Researcher: The target is a bacterial secondary thiamine-phosphate synthase enzyme.

Target sequence: MVLVSAMHITAGIWVNDAEDGLIADIDDWLEKLAPFRRDYRHHRTGETNGDAHLKSLLVHHEVIIPVTAGKLDFGPWQEVYYAEFDGRRPKRVIIKAMGE

Starting binder sequence: RRRLRVRVPGARRRRARRSRAARRPSRIGRIKLSADGNDEAIEVDEFAILREVPTVDARGELEVVLQLIDADQV

Backbone model:
């Protein structure tokens, strides 16, 4: 199996369709659930990214892709996405093949 | 010229929302994994790959560590 992991608490990884309208819908939906605002309790630490933490939690930071007969086994329309929800800083993503 | 703007007392107050502060834009990009035998390639849309470090661990399992930044930051 192949792990794809965002190594940060304000980034996320998901699997879904690669259709631009759907991606916009997901983005809007995440914003509705975890809106940007300045008064999150997390901001007592001096941060401004409380929404980014919640968005990451909603989509999760990693996915696992099966390997079948030595090949990545994607279902129909499955694509892997990485999202940056906070500052535009370098972040790590680990892609790790495990087992066979 | 002080307070020249017309105000309607008792009208529903509409907050002036600064557009740049209303929502921090997310950046979303597809990670393309090509696995066709011995030639594996990783492509990421909307992000620049600053580092790509392939390794094989003690069990012989492949790991790739990417360092990503928004593509418009380079």
């Amino acid at each position: 199996m192949v792990l794809v992991s965002a190594m940060h608490i304000t980034a996320g990884i998901w699997v879904n369709d690669a259709e631009d309208g759907l991606i916009a819908d997901i983005d809007d939906w995440l914003e509705k659930l975890a809106p940007f605002r300045r008064d999150y309790r997390h901001h007592r630490t001096g941060e401004t990214n409380g929404d980014a933490h919640l968005k990451s939690l909603l989509v999760h930071h990693e996915v696992i892709i099966p390997v079948t007969a030595g090949k990545l086994d994607f279902g129909p329309w499955q694509e892997v996405y990485y999202a940056e929800f906070d500052g535009r800083r370098p972040k790590r993503v680990i892609i790790k093949a495990m087992g066979e | 010229r002080r307070r020249l703007r017309v105000r309607v007392p008792g009208a529903r107050r509409r907050r002036a929302r600064r557009s740049r502060a209303a929502r921090r834009p997310s950046r979303i990009g597809r990670i393309k994994l090509s696995a066709d035998g011995n030639d594996e390639a990783i492509e990421v849309d909307e992000f620049a790959i600053l580092r790509e470090v392939p390794t094989v661990d003690a069990r012989g399992e492949l790991e790739v560590v990417l360092q990503l930044i928004d593509a418009d930051q380079v």

Modeller: All the structures and outcomes here are computed predictions rather than measurements.

Researcher: What do the binder mutations Ala22Ile and Arg24Trp do?

Modeller: They are predicted to be neutral, so the starting design remains the running best. Binder loop position 24 trades a salt bridge with target Asp86 for packing against target Arg88, which may be an even exchange. Position 22 only grazes the target with either side chain.

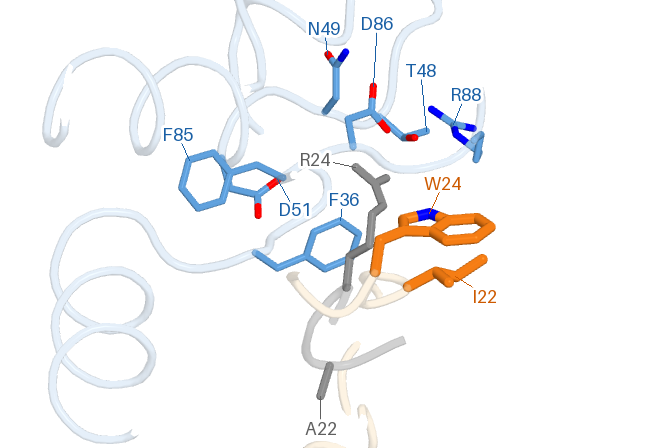
Arg24Trp and Ala22Ile, with old side chains in gray, new ones in orange and target residues, including Phe36, Asp86 and Arg88, in blue. Throughout, dashed lines are the polar contacts of just the one model drawn; a bond that most other predictions lack is treated as absent in the text.

Researcher: How about Ile28Pro with Leu66Val?

Modeller: That design scores below the running best, and no reliable binding pose emerges. Binder Ile28 normally rests against target Trp14, Ile23, Asp27 and Ala83, and binder Leu66 against target Ile95. Proline lacks a backbone NH and may distort a strand that pairs with the target, though either mutation could contribute.

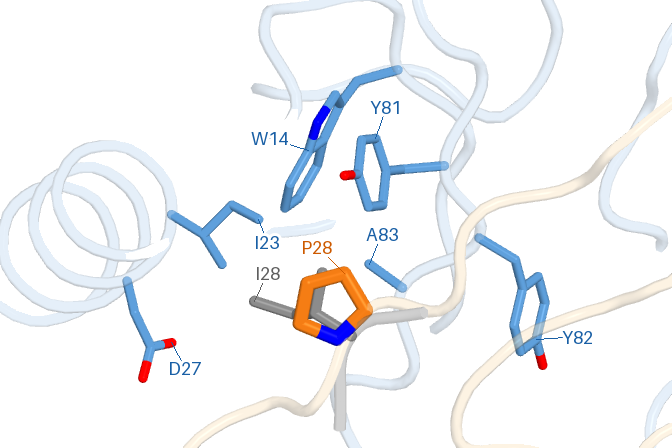
Ile28Pro with target Trp14, Ile23, Asp27 and Ala83.

Researcher: And Pro25Arg with Glu40Leu?

Modeller: Predicted affinity increases, and both carry forward. In the binder's loop, Pro25 has no lasting contact, whereas Arg25 forms salt bridges with target Asp51 and Asp86 and hydrogen bonds to the backbone of target Thr48 and Asp86. A positive charge plausibly suits this acidic patch. The credit may be shared, since binder Leu40 now brushes target Ile95.

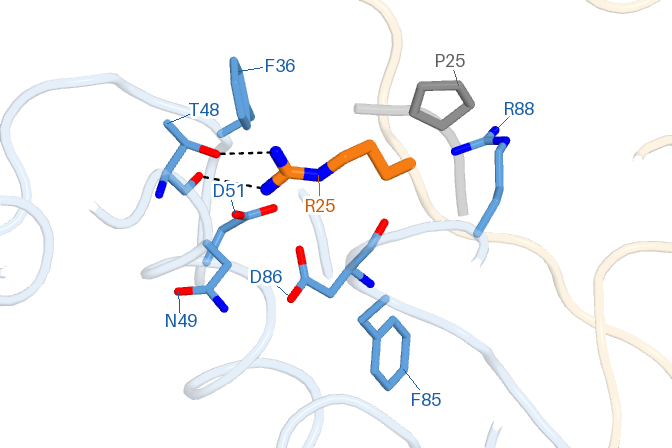
Pro25Arg with target Thr48, Asp51 and Asp86.

Researcher: What happens with Leu33Val and Phe47Trp?

Modeller: The pair is computed to be unfavorable, and the binder cannot be placed with confidence. In the running best, Leu33 meets target Ile95, and Phe47 lies against target Tyr82 and Glu84. Shortening one strand side chain while enlarging another may spoil the fit.

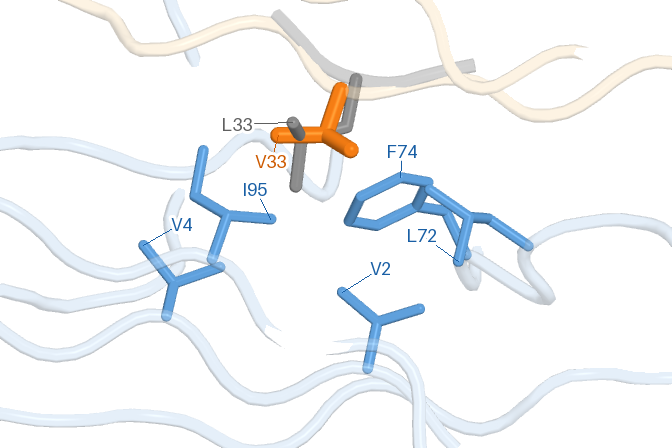
Leu33Val with target Leu72, Phe74 and Ile95.

Researcher: Where do Ser26Leu and Ile28Arg rank?

Modeller: They score below the running best. Binder Leu26 gains packing against target Asp27. Binder Arg28 makes a salt bridge to that aspartate and still meets target Trp14, but loses isoleucine's contacts with target Ile23 and Tyr81. The ion pair may not repay the cost of putting a charge among hydrophobic residues.

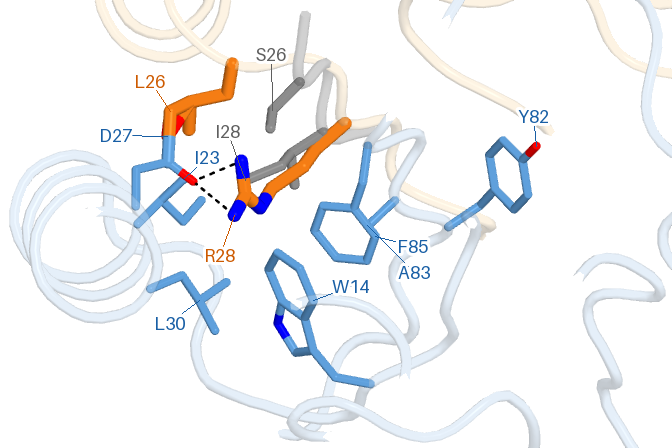
Ile28Arg and Ser26Leu with target Trp14, Ile23, Asp27 and Phe85.

Researcher: What about Ser26Thr and Glu61Asn?

Modeller: Together they are predicted to stabilize the complex, giving a new running best. Binder Thr26 settles against target Phe85, which serine only skims, perhaps thanks to the added methyl group. Binder Asn61 touches target Met98 more lightly than glutamate does, and binder Arg23 gains packing with target Phe36. Neither mutation's effect is isolated.

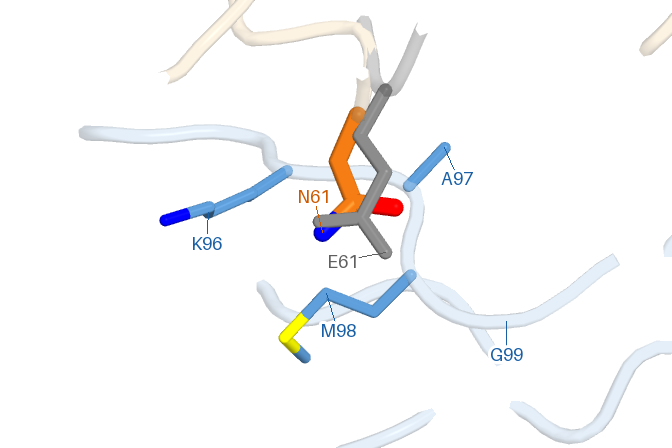
Glu61Asn with target Lys96, Ala97, Met98 and Gly99.

Researcher: How does the binder fare with Ile28Trp and Glu63Asp?

Modeller: Predicted affinity decreases sharply. Binder Trp28 still meets target Trp14, Ile23 and Asp27, but exchanges target Tyr81 for Ile26. The shorter binder Asp63 keeps the salt bridge to target Lys96 while losing target Ile94, as does binder Val65. An oversized ring, thinner strand packing or both could be responsible.

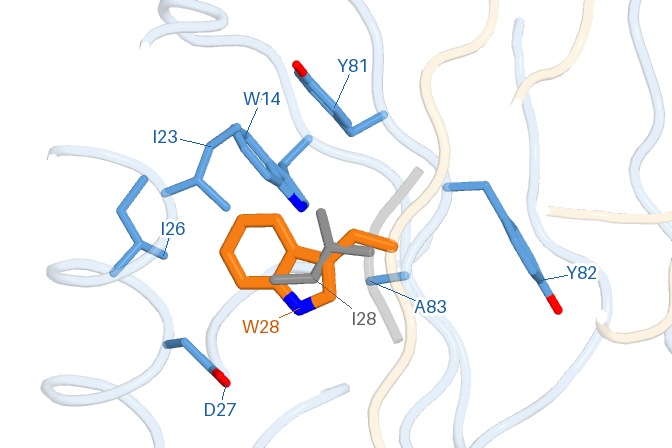
Ile28Trp with target Trp14, Ile23, Ile26 and Asp27.

Researcher: What comes of Arg23Ser with Gln73Asp?

Modeller: The design scores about level with the running best, which stays. Binder position 23 gives up a salt bridge to target Glu31 and most of its contact with target Phe36, while position 73 loses a faint touch on target Arg88. These loop contacts appear dispensable.

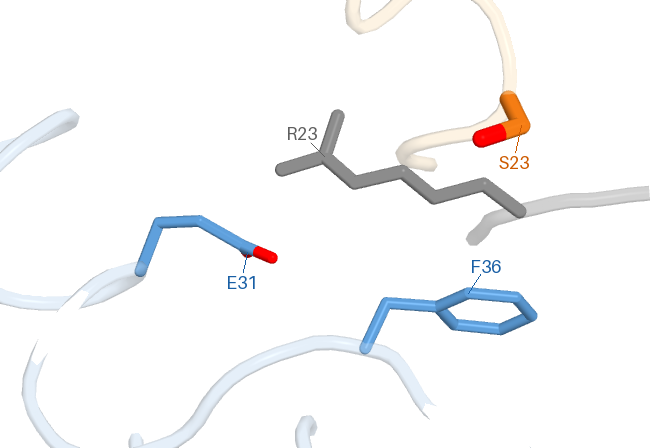
Arg23Ser with target Glu31 and Phe36.

Researcher: And Ala22Met with Leu66Arg?

Modeller: That combination is predicted to be strongly deleterious. Binder position 22 makes no stable contact either way, and Arg66 retains the backbone hydrogen bond to target Val93. Elsewhere, packing against target Phe36 and Ile94 is lost. The contacts hardly explain so large a drop, but a charge beside hydrophobic target Val93 and Ile95 could be costly.

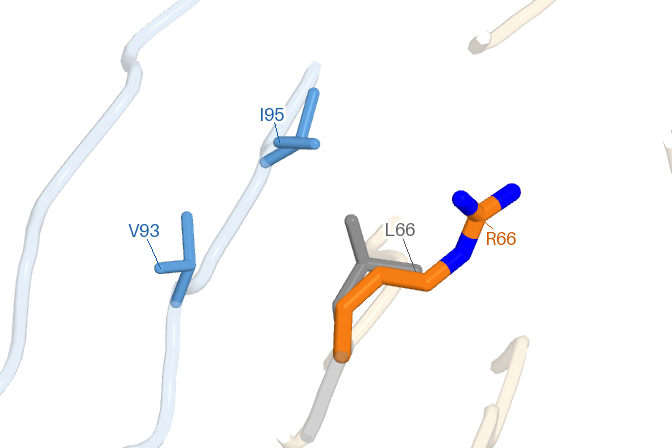
Leu66Arg with target Val93 and Ile95.

Researcher: What if Arg23Ser comes with Gln67Glu?

Modeller: Predicted affinity is essentially unchanged, and neither is kept. Binder Ser23 lies against target Phe36 without arginine's salt bridge to target Glu31, again suggesting that the bridge matters little. Binder Glu67 rests on target Pro90 just as the similarly shaped glutamine does.

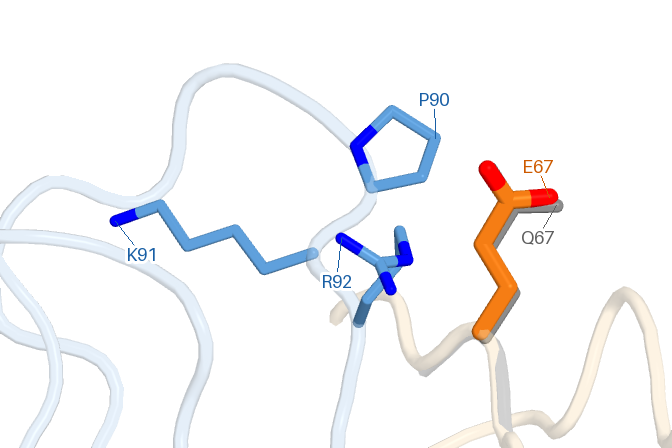
Gln67Glu with target Pro90, Lys91 and Arg92.

Researcher: How do Arg27Ser and Leu33Phe compare?

Modeller: They are predicted to destabilize the complex. Binder Ser27 preserves the backbone hydrogen bond to target Glu84, and binder Phe33 adds target Ile65, Leu72, Phe74 and Val80 to leucine's contact with Ile95. Those extra contacts don't explain the result. The ring may crowd the site, or arginine's charge may be missed near the glutamate.

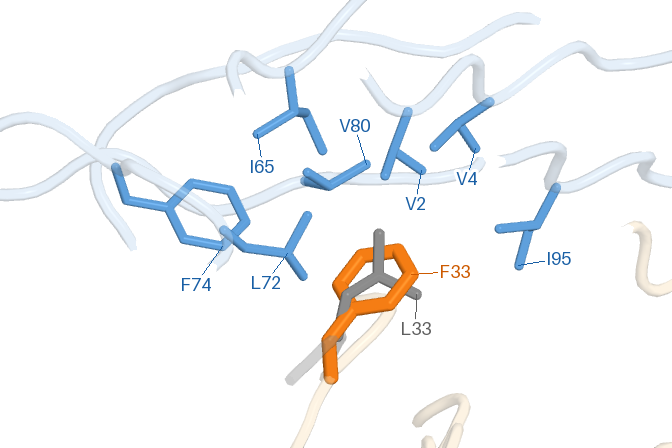
Leu33Phe with target Ile65, Leu72, Phe74, Val80 and Ile95.

Researcher: What is the effect of Ser34Leu and Leu68Trp?

Modeller: This design scores far below the running best. Binder Leu68 sits against target Tyr82 and Val93 and pairs its backbone with target Lys91; tryptophan instead lies by target Glu84, Gly87 and Arg88. Binder position 34 loses its light touch on target Leu72. The pose shifts, and binder Leu62 loses its backbone bond to target Ala97, suggesting that the added bulk disturbs strand pairing.

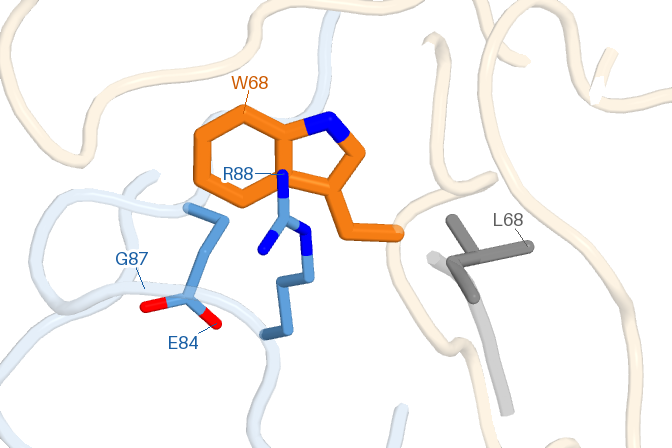
Leu68Trp with target Glu84, Gly87 and Arg88, the old binder laid onto the new pose.

Researcher: What about Arg25Phe with Phe47Leu?

Modeller: They are computed to be highly unfavorable. Binder Phe25 lies along target Asp86, Gly87 and Arg88, while binder Leu47 keeps target Tyr82 but loses Glu84. Binder Arg25 only skirts the target in the running best's model, so broken salt bridges are an uncertain explanation. Losing either the charge near an acidic loop or the broad ring at 47 may matter.

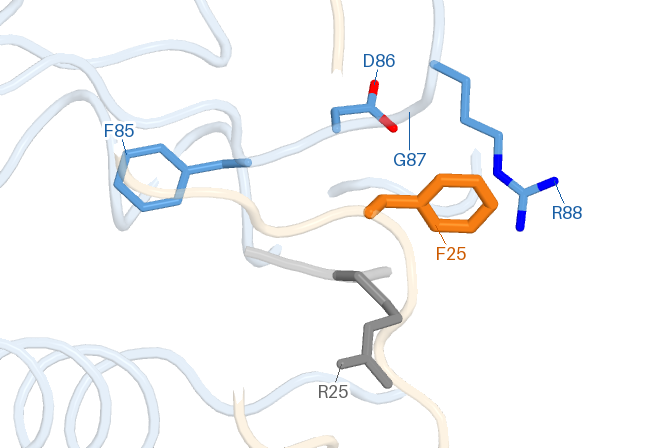
Arg25Phe with target Phe85, Asp86, Gly87 and Arg88.

Researcher: And Pro9Arg with Glu63Thr?

Modeller: The pair is predicted to be beneficial and joins the running best. The contacts don't show why: binder position 9 has no persistent target partner before or after, and Thr63 gives up glutamate's salt bridge to target Lys96, only grazing target Ile94, Ile95 and Lys96. Threonine generally suits strands and proline disrupts them, so the binder's own fold may benefit.

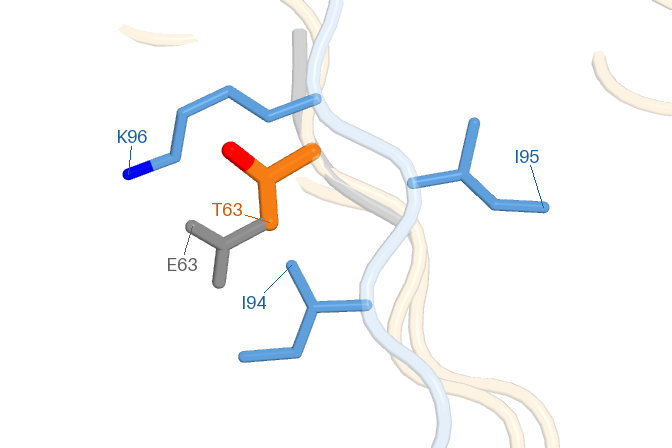
Glu63Thr with target Ile94, Ile95 and Lys96.

Researcher: What do Arg27Asp and Ile69Asn give?

Modeller: Predicted affinity decreases. Binder position 27 keeps its backbone bond to target Glu84, and position 69 still meets target Pro90. Aspartate may be repelled by that glutamate, and polar asparagine may suit the proline ring less well than isoleucine.

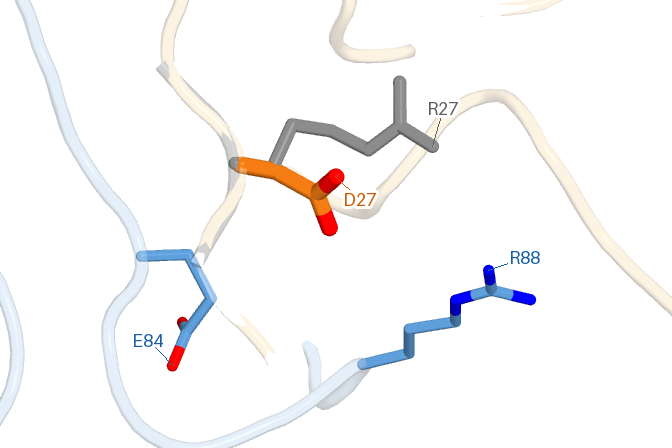
Arg27Asp with target Glu84 and Arg88.

Researcher: How about Val64Pro with Gln73Leu?

Modeller: They are predicted to destabilize the complex severely, leaving no trustworthy pose. Binder Val64 shares a backbone hydrogen bond with target Ile95, whereas binder Gln73 has no regular partner. Proline is the likelier cause, since it cannot donate a hydrogen bond for strand pairing.

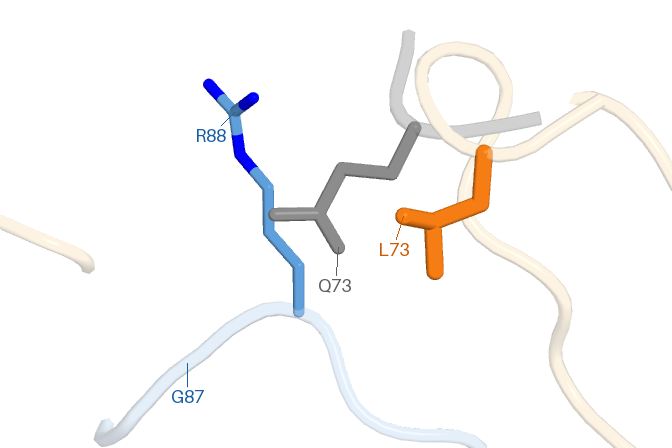
Gln73Leu with target Gly87 and Arg88.

Researcher: What happens with Leu4Trp and Leu68Met?

Modeller: That design scores above the running best and replaces it. Binder Trp4 reaches target Ala97, where leucine has no sustained contact. Flexible Met68 preserves the binder's packing with target Tyr82 and Val93 and its backbone bond to target Lys91. Binder Ala35 and Gly37 also gain backbone bonds to target Leu72 and Gly70, respectively. The wider interface may explain the gain, though neither mutation can be credited alone.

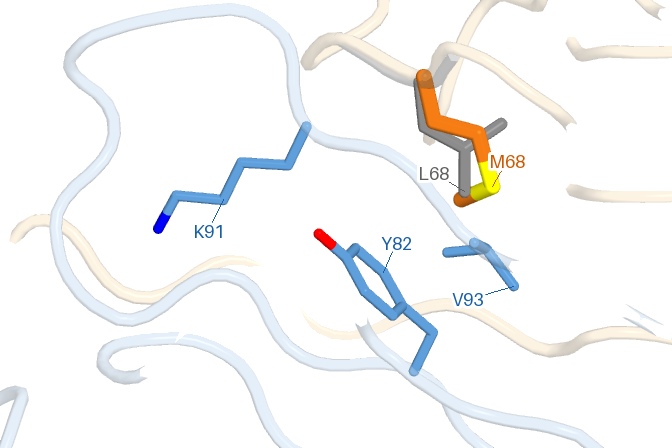
Leu68Met with target Tyr82, Lys91 and Val93.

Researcher: Which design is best overall?

Modeller: The one carrying Leu4Trp, Pro9Arg, Pro25Arg, Ser26Thr, Glu40Leu, Glu61Asn, Glu63Thr and Leu68Met. It scores far above the start, and its interface is predicted with confidence.

Final binder sequence: RRRWRVRVRGARRRRARRSRAARRRTRIGRIKLSADGNDLAIEVDEFAILREVPTVDARGNLTVVLQMIDADQV

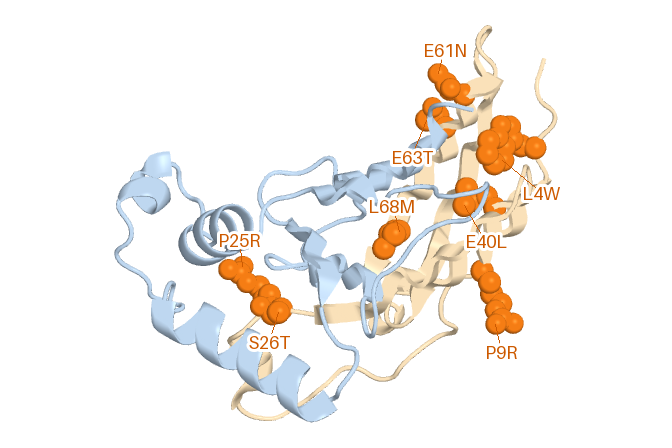
The final complex, with the target in pale blue, the binder in pale orange and side chains that differ from the start as orange spheres.

Researcher: What does this target want from a binder?

Modeller: The predictions favor two binder strands pairing with the target's backbone. Binder positions 27, 29 and 31 bond to target Glu84, Tyr82 and Val80, while binder positions 62, 64, 66 and 68 bond to target Ala97, Ile95, Val93 and Lys91.

Around that framework they favor mostly medium-sized hydrophobic side chains on the binder: Ile28 against target Trp14 and Ile23, Leu33 against target Phe74 and Ile95, Leu66 beside target Val93, and methionine or leucine at 68 against target Tyr82. Aromatic rings fit at binder positions 47 and 4. The preferred binder loop has Arg25 near target Asp86 and Thr26 on target Phe85, followed by Arg27 near target Glu84. Small, uncharged polar residues serve at binder positions 61 and 63, and the salt bridges from 23 and 63 appear expendable.

Because the mutations come in pairs, each preference is an inference. The predictions disfavor designs with proline in the pairing strands, arginine at binder position 28 or 66, or tryptophan at 28 or 68, as well as those that shrink or enlarge binder Leu33 or Phe47.